# A nanobody against the ribonuclease E inhibitor RraB

The nanobody covers a surface of actinomycete RraB made of a largely nonpolar helix face, strands bearing tyrosines and acidic side chains, and a neighbouring loop.

Target sequence: MGWSLRTMLSRFDRRPIDPEERSPQLGLKYKDLMLLDAIQKQGGDLLAPRHVLHYLYFASSGAAARARDELVAAGWHAQARDPLSEYPDQWGVVAEQHDVVLEPDFVRTATDLMEAVAARGDGEYDGWEASA

Starting nanobody: QVQLVESGGGSVQAGGSLRLSCAASGSTSSILTMAWFRQAPGKGREGVAVIDLGTNYADAVKGRFTISQDNAKNTLYLQMNSLKPEDTAMYYCAASPIFLAERRLFDPDSYDYWGQGTQVTVSS

Modelled complex:
Amino acid sequence: MGWSLRTMLSRFDRRPIDPEERSPQLGLKYKDLMLLDAIQKQGGDLLAPRHVLHYLYFASSGAAARARDELVAAGWHAQARDPLSEYPDQWGVVAEQHDVVLEPDFVRTATDLMEAVAARGDGEYDGWEASA
Amino acid sequence: QVQLVESGGGSVQAGGSLRLSCAASGSTSSILTMAWFRQAPGKGREGVAVIDLGTNYADAVKGRFTISQDNAKNTLYLQMNSLKPEDTAMYYCAASPIFLAERRLFDPDSYDYWGQGTQVTVSS
């Protein structure tokens, strides 16, 4: 069943793998490699178009607005969001693209961009989601 | 579609233990994230534990609750030890067909499929 993600993670190394660590040869986070593998195991085609969202958080509304503008200039549909109730001092940015193919180069390049944008605003990159 | 059915709730004295189960059926191979939520009377639904590539717990339950799954049986578990009266709530199983970003793990709006809930009552 598609629930055996932990078994797939252990196949890359006999020691526990930090999902946030990047593969030295591919430059992708191990959790992103597992996500791509899980999509294929659902019978999904990695060449099929996906809706992709990336989540960033900042300590001020001004930092979030600047990050949004950077991401729009980079070709993303981005919105600044008011804080979640659980995190009242963290302003969100959601960056999305529709109808994209989840090629490893795209995932790496998008993740690198999001981390750089987050770092410039002294914020945090929270990760990404993809749906069919 | 995915159907989720919880079981294992009941009444227990403070300090006791319960084990909740959630049986998943239907298109279960499409599920990538599963979670337990709870709702006490007069409160919103709050996240308790999440399992995807790893596990995440709400601070209130860390060290006392353990989320796990049995892939062969399509079953999610919540082992609840050292129960307190404030753990009294309706407990819900939830599932998502995607991996969720970290801050979305405990947001009920992030989950597509829900069970009907099982009541846990902890008396002092």
């Amino acid at each position: 069943m598609g629930w055996s993600l932990r078994t797939m993670l252990s196949r890359f190394d006999r020691r526990p793998i930090d999902p946030e660590e990047r593969s030295p040869q591919l430059g992708l986070k191990y959790k992103d490699l597992m996500l791509l593998d899980a999509i294929q195991k659902q019978g999904g085609d990695l060449l099929a178009p996906r809706h992709v969202l990336h989540y960033l958080y900042f300590a001020s509304s001004g930092a979030a607005a600047r990050a949004r503008d950077e991401l729009v200039a980079a070709g993303w549909h981005a919105q600044a969001r008011d804080p979640l109730s659980e995190y009242p001092d963290q302003w969100g940015v959601v960056a999305e693209q529709h109808d994209v193919v989840l090629e490893p180069d795209f995932v790496r390049t998008a993740t690198d961009l999001m981390e750089a944008v987050a770092a410039r605003g002294d914020g945090e990159y929270d990760g990404w989601e993809a749906s069919a | 579609q995915v159907q989720l059915v919880e079981s294992g709730g009941g009444s227990v004295q403070a300090g006791g233990s319960l084990r909740l189960s959630c049986a998943a059926s239907g298109s279960t191979s499409s599920i990538l994230t599963m979670a337990w939520f709870r709702q006490a009377p007069g409160k919103g639904r709050e996240g308790v534990a999440v399992i995807d590539l790893g596990t995440n717990y709400a601070d209130a339950v860390k060290g006392r609750f353990t989320i796990s799954q049995d892939n062969a049986k399509n079953t999610l578990y919540l082992q609840m030890n050292s129960l307190k009266p404030e753990d009294t709530a309706m407990y819900y199983c939830a599932a998502s067909p995607i991996f969720l970003a970290e801050r979305r793990l405990f947001d009920p709006d992030s989950y597509d499929y829900w069970g009907q809930g099982t009541q846990v009552t902890v008396s002092s």

Every structure and binding effect described here is predicted by computation, not measured. Numbering is sequential along each chain rather than by an antibody scheme. Mutations are always in the binder, and the partners they touch are in the target. Each trial builds on the best design so far, called the reference.

## Trial 1: p.Leu100Tyr

Leu100, in CDR3, only grazes target Glu129. The variant is predicted to bind far more loosely than the reference. No reliable pose emerges, which that faint contact does not explain.

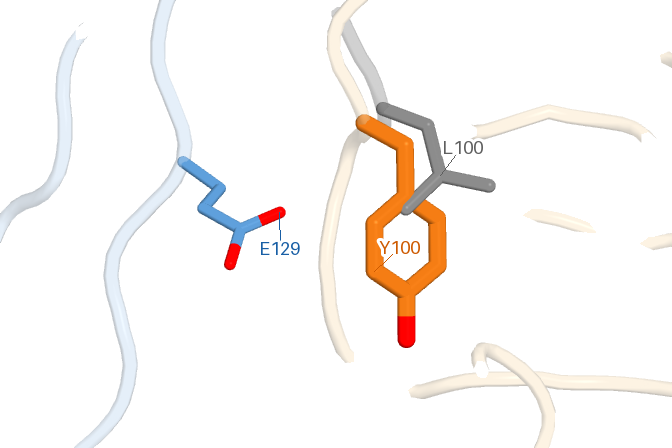
p.Leu100Tyr beside Glu129, with the old side chain gray, the new one orange and the target blue. In every panel, a dashed line is a polar contact in that particular model; a bond that most other predictions lack is treated as absent in the text.

## Trial 2: p.Leu32Ser

Leu32, in CDR1, rests against Ala38 and Gln42 of the target helix. Predicted binding improves, and the mutation is kept. Ser32 hydrogen-bonds to Gln42, which binder Phe99 now also touches. A small polar partner for this amide apparently outweighs some lost CDR3 contacts with the target strands.

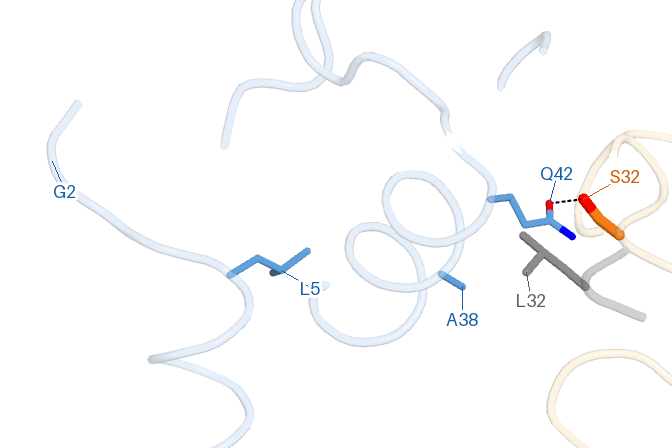
p.Leu32Ser with target Ala38 and Gln42.

## Trial 3: p.Leu100Tyr

The mutation recurs alongside Ser32, with Leu100 still brushing target Glu129. The computed result is a large loss of binding. Again no dependable pose forms, so the change in CDR1 does not rescue tyrosine.

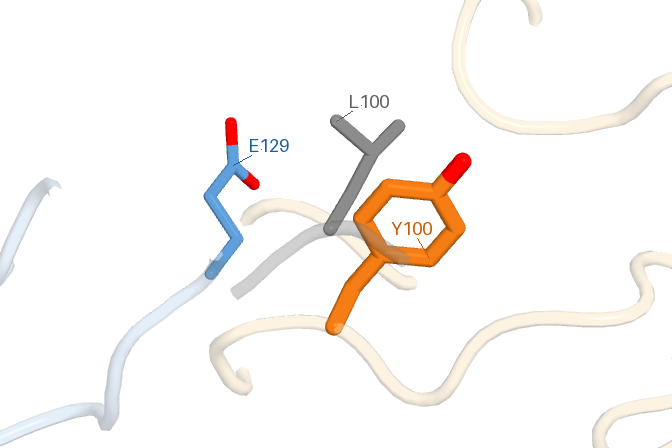
p.Leu100Tyr near target Glu129.

## Trial 4: p.Arg104Leu

Arg104, in CDR3, lies against target Tyr55, hydrogen-bonds to it and forms a salt bridge with Glu129. Given leucine, the model expects greatly diminished binding. The complex is uncertain, probably because a hydrocarbon side chain can supply neither polar interaction.

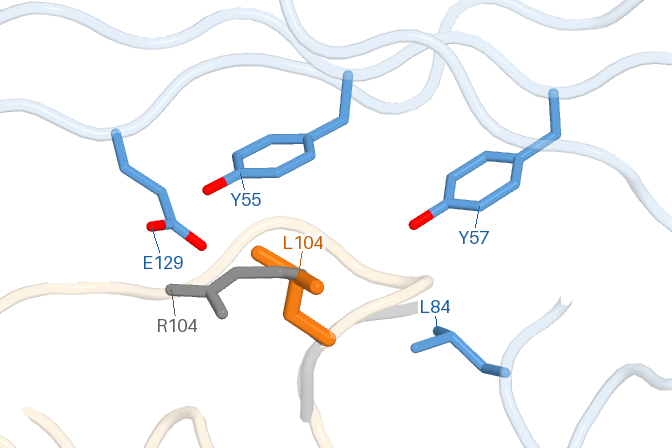
p.Arg104Leu laid onto the reference pose, with target Tyr55, Tyr57, Leu84 and Glu129.

## Trial 5: p.Ala101Gln + p.Arg103Tyr

In CDR3, Ala101 touches target Tyr55 and bonds through its backbone to Glu129. Arg103 lies against target Tyr57 and Tyr87, hydrogen-bonds to Gln90 and pairs with Glu124 and Asp126. The mutations make predicted binding much weaker, leaving no credible pose. Lost charge at 103 or crowding at 101 could be responsible.

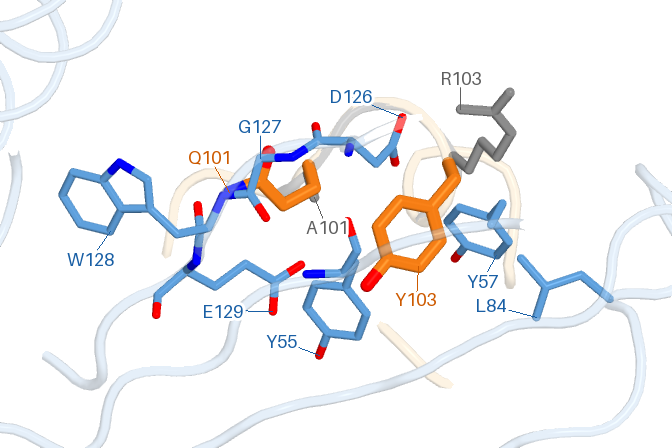
p.Ala101Gln + p.Arg103Tyr laid onto the reference pose, near target Tyr55, Tyr57, Asp126 and Glu129.

## Trial 6: p.Ile98Val + p.Arg103Lys

Ile98, in CDR3, contacts target Glu129 and Ser131, while Arg103 bridges Glu124 and Asp126. The variant is modelled as a tighter binder and becomes the reference. Val98 still touches Glu129, and Lys103 keeps arginine's contacts except the Asp126 salt bridge. The contacts do not explain the gain, and neither mutation can be credited alone.

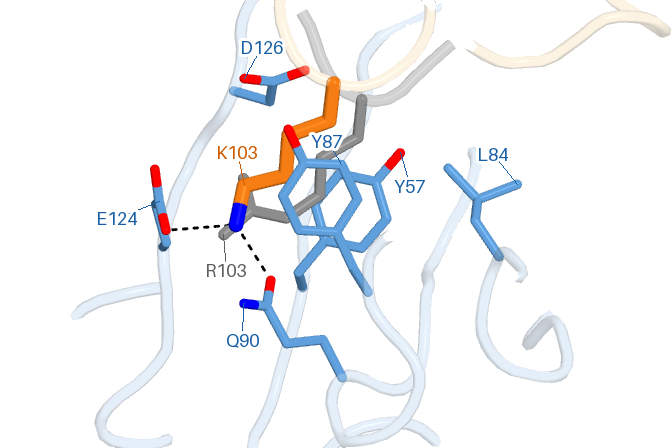
p.Arg103Lys among target Tyr57, Tyr87, Gln90, Glu124 and Asp126.

## Trial 7: p.Gly54Ile + p.Ala101Trp

Gly54, in CDR2, has no lasting target contact, and the Ala101 backbone bonds to target Glu129. Predicted binding falls sharply, with no settled pose. Tryptophan may be too bulky beside the strand, or replacing glycine may strain CDR2.

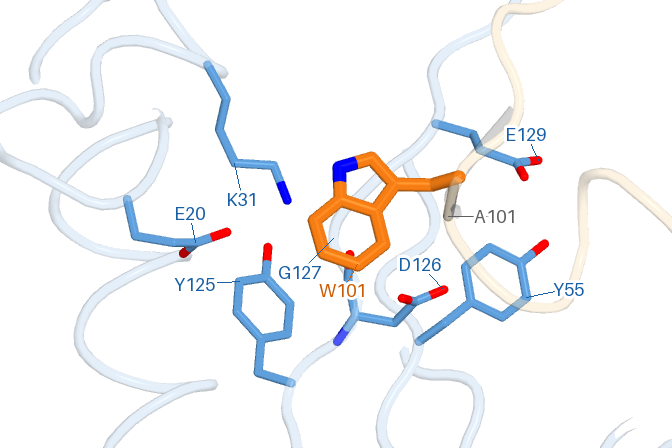
p.Ala101Trp laid onto the reference pose, near target Tyr55, Asp126, Gly127 and Glu129.

## Trial 8: p.Leu100Ala + p.Lys103Arg

Leu100 skims target Glu129, while Lys103 pairs with Glu124 beside Tyr57 and Tyr87. The result is a large predicted loss of binding, without a reliable pose. Earlier designs accommodate Arg103, so suspicion falls on Ala100.

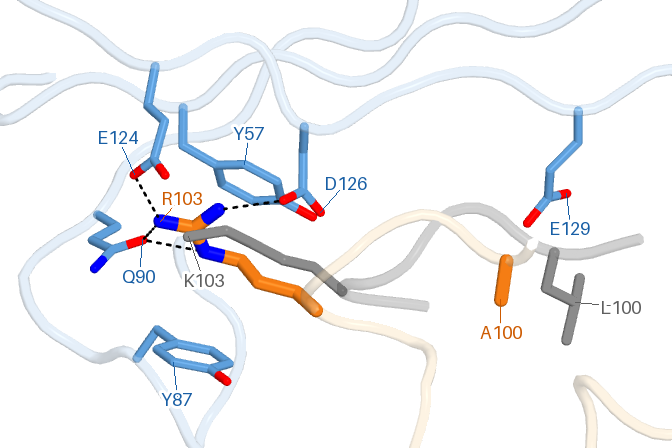
p.Leu100Ala + p.Lys103Arg with target Tyr57, Tyr87, Glu124, Asp126 and Glu129.

## Trial 9: p.Ala101Thr + p.Glu102Gln

Ala101 and Glu102 make backbone hydrogen bonds to target Glu129 and Asp126 respectively, and Glu102 sits near the like charge of Asp126. The model expects improved binding, and both mutations carry forward. Thr101 fits along the target strand from Asp126 to Glu129 and adds a hydrogen bond to Glu129. Gln102 keeps its backbone bond without the repulsion. Either change, or both, may account for the gain.

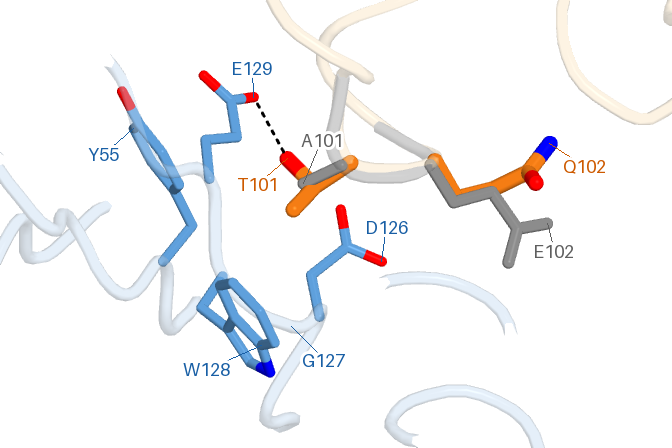
p.Ala101Thr + p.Glu102Gln with target Tyr55 and Asp126 through Glu129.

## Trial 10: p.Ser30Thr

Ser30, in CDR1, scarcely reaches target Gln42. Threonine makes essentially no difference to predicted binding, and the reference stands. Thr30 is equally peripheral, so its extra methyl probably has little to touch.

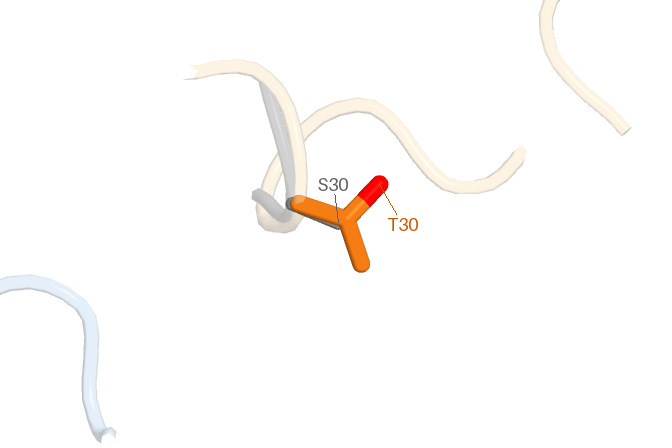
p.Ser30Thr, with no target residue close enough to draw.

## Trial 11: p.Ser32Glu + p.Leu100Ala

Ser32 hydrogen-bonds to target Gln42, and Leu100 grazes Glu129. The resulting binder is predicted to be far looser. Glu32 touches Gln42 without that bond, Ala100 meets Glu129, and the nanobody shifts, losing the bond from its Ile31 backbone to Gln42. Either mutation could drive the movement.

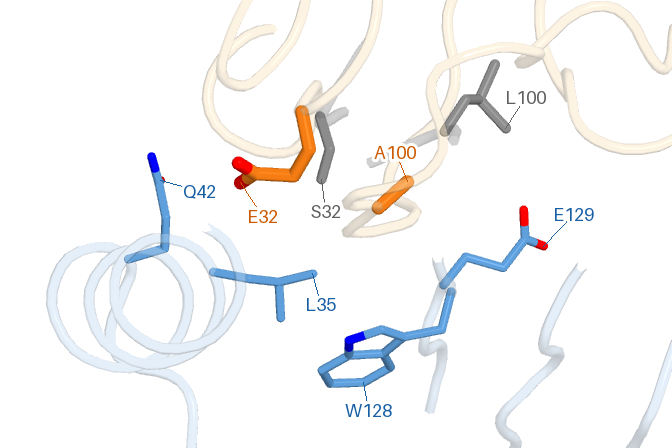
p.Ser32Glu + p.Leu100Ala with target Leu35, Gln42, Trp128 and Glu129.

## Trial 12: p.Leu100Ala

Leu100, with its marginal contact to target Glu129, now changes alone. Computed binding is greatly reduced. Ala100 settles against Glu129 and the pose shifts, breaking the bonds from binder Ile31 and Ser32 to target Gln42. This mutation could therefore explain the losses in trials 8 and 11. Since tyrosine also fares badly, leucine may have the size and shape that support CDR3.

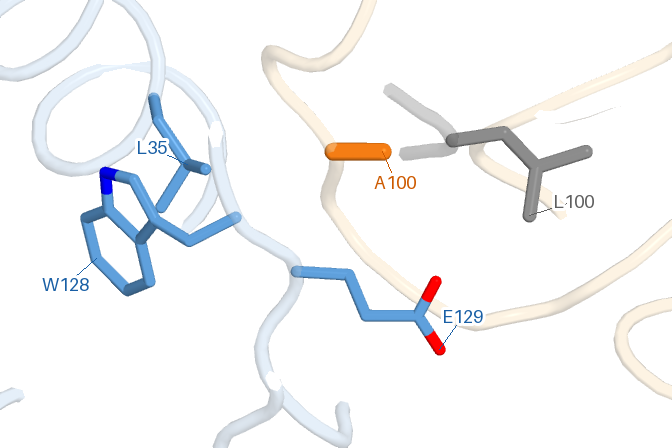
p.Leu100Ala with target Leu35, Trp128 and Glu129.

## Trial 13: p.Ser32Tyr + p.Phe99Arg

Ser32 bonds to target Gln42, while Phe99, in CDR3, covers helix residues Leu35, Ala38, Ile39 and Gln42. The prediction is a loss of binding relative to the reference. In a shifted pose, both new residues touch Leu35, and Arg99 pairs with target Asp32 and bonds to the Lys31 and Trp128 backbones. These gains seem not to repay the lost aromatic packing and Gln42 bonds.

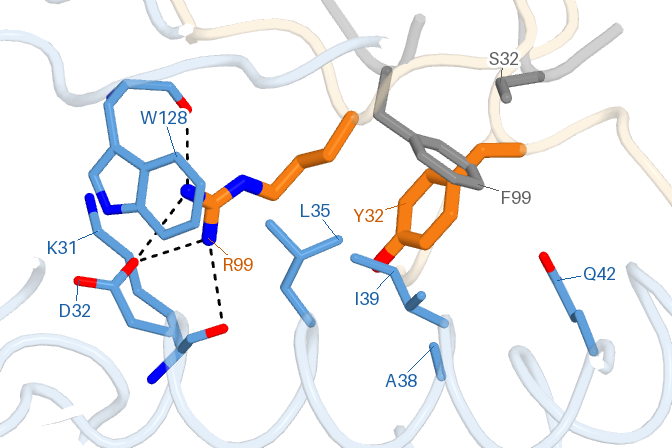
p.Ser32Tyr + p.Phe99Arg with target Lys31, Asp32, Leu35, Gln42 and Trp128.

## Trial 14: p.Leu53Asn + p.Thr101Tyr

Leu53, in CDR2, leans on target Ala38, and Thr101 lines the strand from Asp126 to Glu129. The model expects severely diminished binding and cannot place the nanobody reliably. Asparagine may forfeit a nonpolar contact, while tyrosine may crowd the strand.

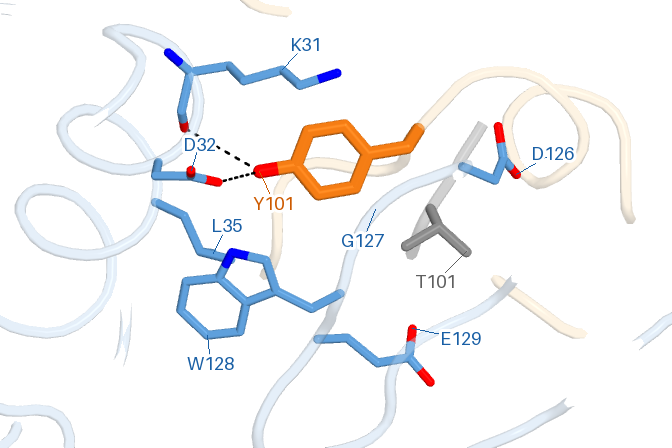
p.Thr101Tyr with target Lys31, Asp32, Leu35 and Asp126 through Glu129.

## Trial 15: p.Phe99Val + p.Thr101Leu

Phe99 sits on the target helix, and Thr101 hydrogen-bonds to target Glu129. The pair makes predicted binding much weaker, with no trustworthy pose. Valine probably covers less helix, and leucine adds bulk while removing a hydroxyl, but the effects are not separated.

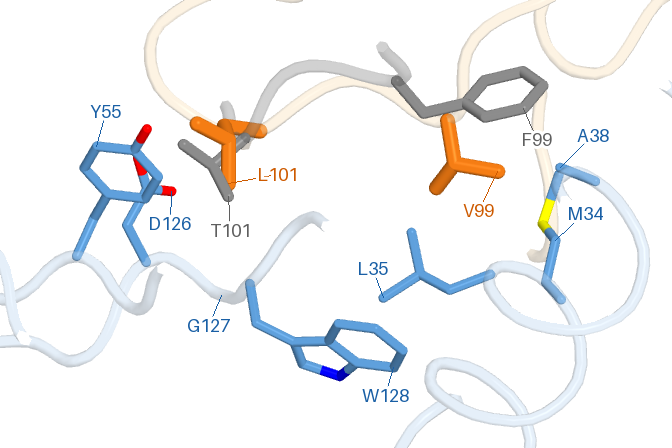
p.Phe99Val + p.Thr101Leu with target Leu35, Ala38, Tyr55 and Asp126 through Trp128.

## Trial 16: p.Gln102Leu + p.Lys103Ala

Both residues make backbone bonds to target Asp126, and Lys103 also engages Tyr57, Tyr87, Gln90 and Glu124. The variant is modelled as a far looser binder, with no dependable pose. Losing lysine's reach and charge is a plausible cause, though Leu102 may contribute.

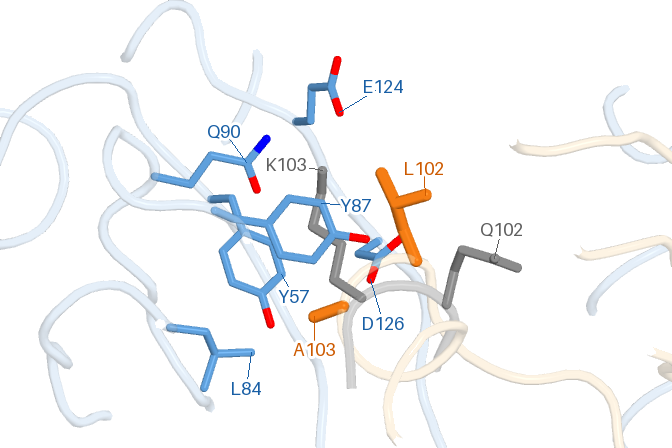
p.Gln102Leu + p.Lys103Ala with target Tyr57, Tyr87, Gln90, Glu124 and Asp126.

## Trial 17: p.Ser32Pro + p.Lys103Arg

Ser32 bonds to target Gln42, and Lys103 pairs with Glu124. Predicted binding is about unchanged, so the reference stays. Pro32 rests on Gln42, the CDR1 hydrogen bonds to it disappear, and Arg103 regains the Asp126 salt bridge. These effects may cancel, or each may be small.

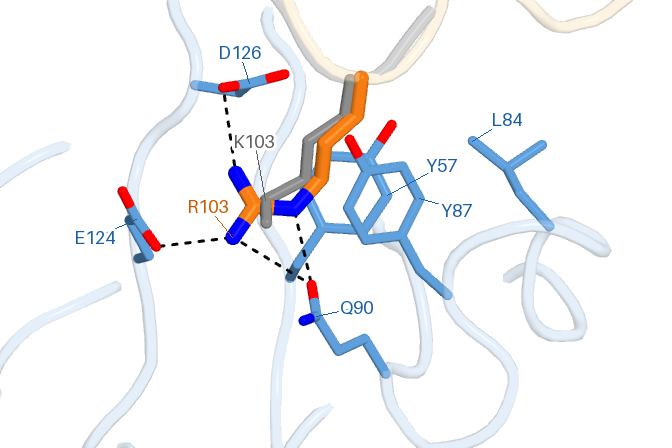
p.Lys103Arg among target Tyr57, Tyr87, Gln90, Glu124 and Asp126.

## Trial 18: p.Thr101Tyr + p.Gln102Arg

Thr101 lies along the target strand, where the Gln102 backbone bonds to Asp126. The computed result is a large loss of binding, with no reliable pose. Every variant with a residue larger than threonine at 101 fares badly, suggesting limited room, although each also carries another mutation.

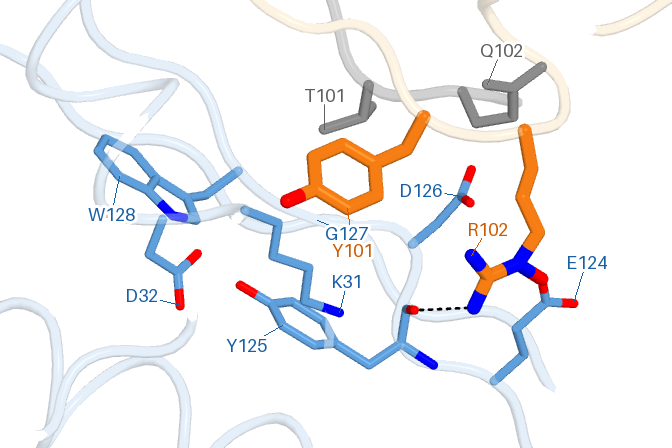
p.Thr101Tyr + p.Gln102Arg with target Lys31, Asp32 and Glu124 through Trp128.

## The final design and what RraB wants

The best design comes from trial 9 and carries p.Leu32Ser + p.Ile98Val + p.Ala101Thr + p.Glu102Gln + p.Arg103Lys. It has a confidently modelled interface and is predicted to bind far better than the starting nanobody.

Final sequence: QVQLVESGGGSVQAGGSLRLSCAASGSTSSISTMAWFRQAPGKGREGVAVIDLGTNYADAVKGRFTISQDNAKNTLYLQMNSLKPEDTAMYYCAASPVFLTQKRLFDPDSYDYWGQGTQVTVSS

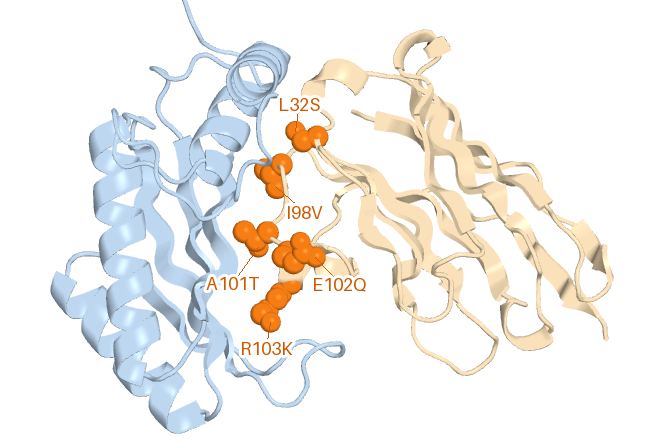
The final complex, with the target pale blue, the binder pale orange and side chains that differ from the start as orange spheres.

The predictions favor an interface carried mainly by CDR3. Against the target's acidic, tyrosine-bearing strands, they favor long positive side chains: lysine or arginine at binder position 103 and arginine at 104. Beside these, they prefer a small, hydrogen-bonding Thr101 together with an uncharged Gln102. Against the helix, they favor aromatic Phe99 and nonpolar Leu53, with a small residue such as serine at 32 facing target Gln42.

They argue against bulk at binder position 101, against removing positive charge at 103 or 104, and against replacing Phe99, though of these only the change at 104 is tested alone. They also favor keeping Leu100, despite how little of the target it touches.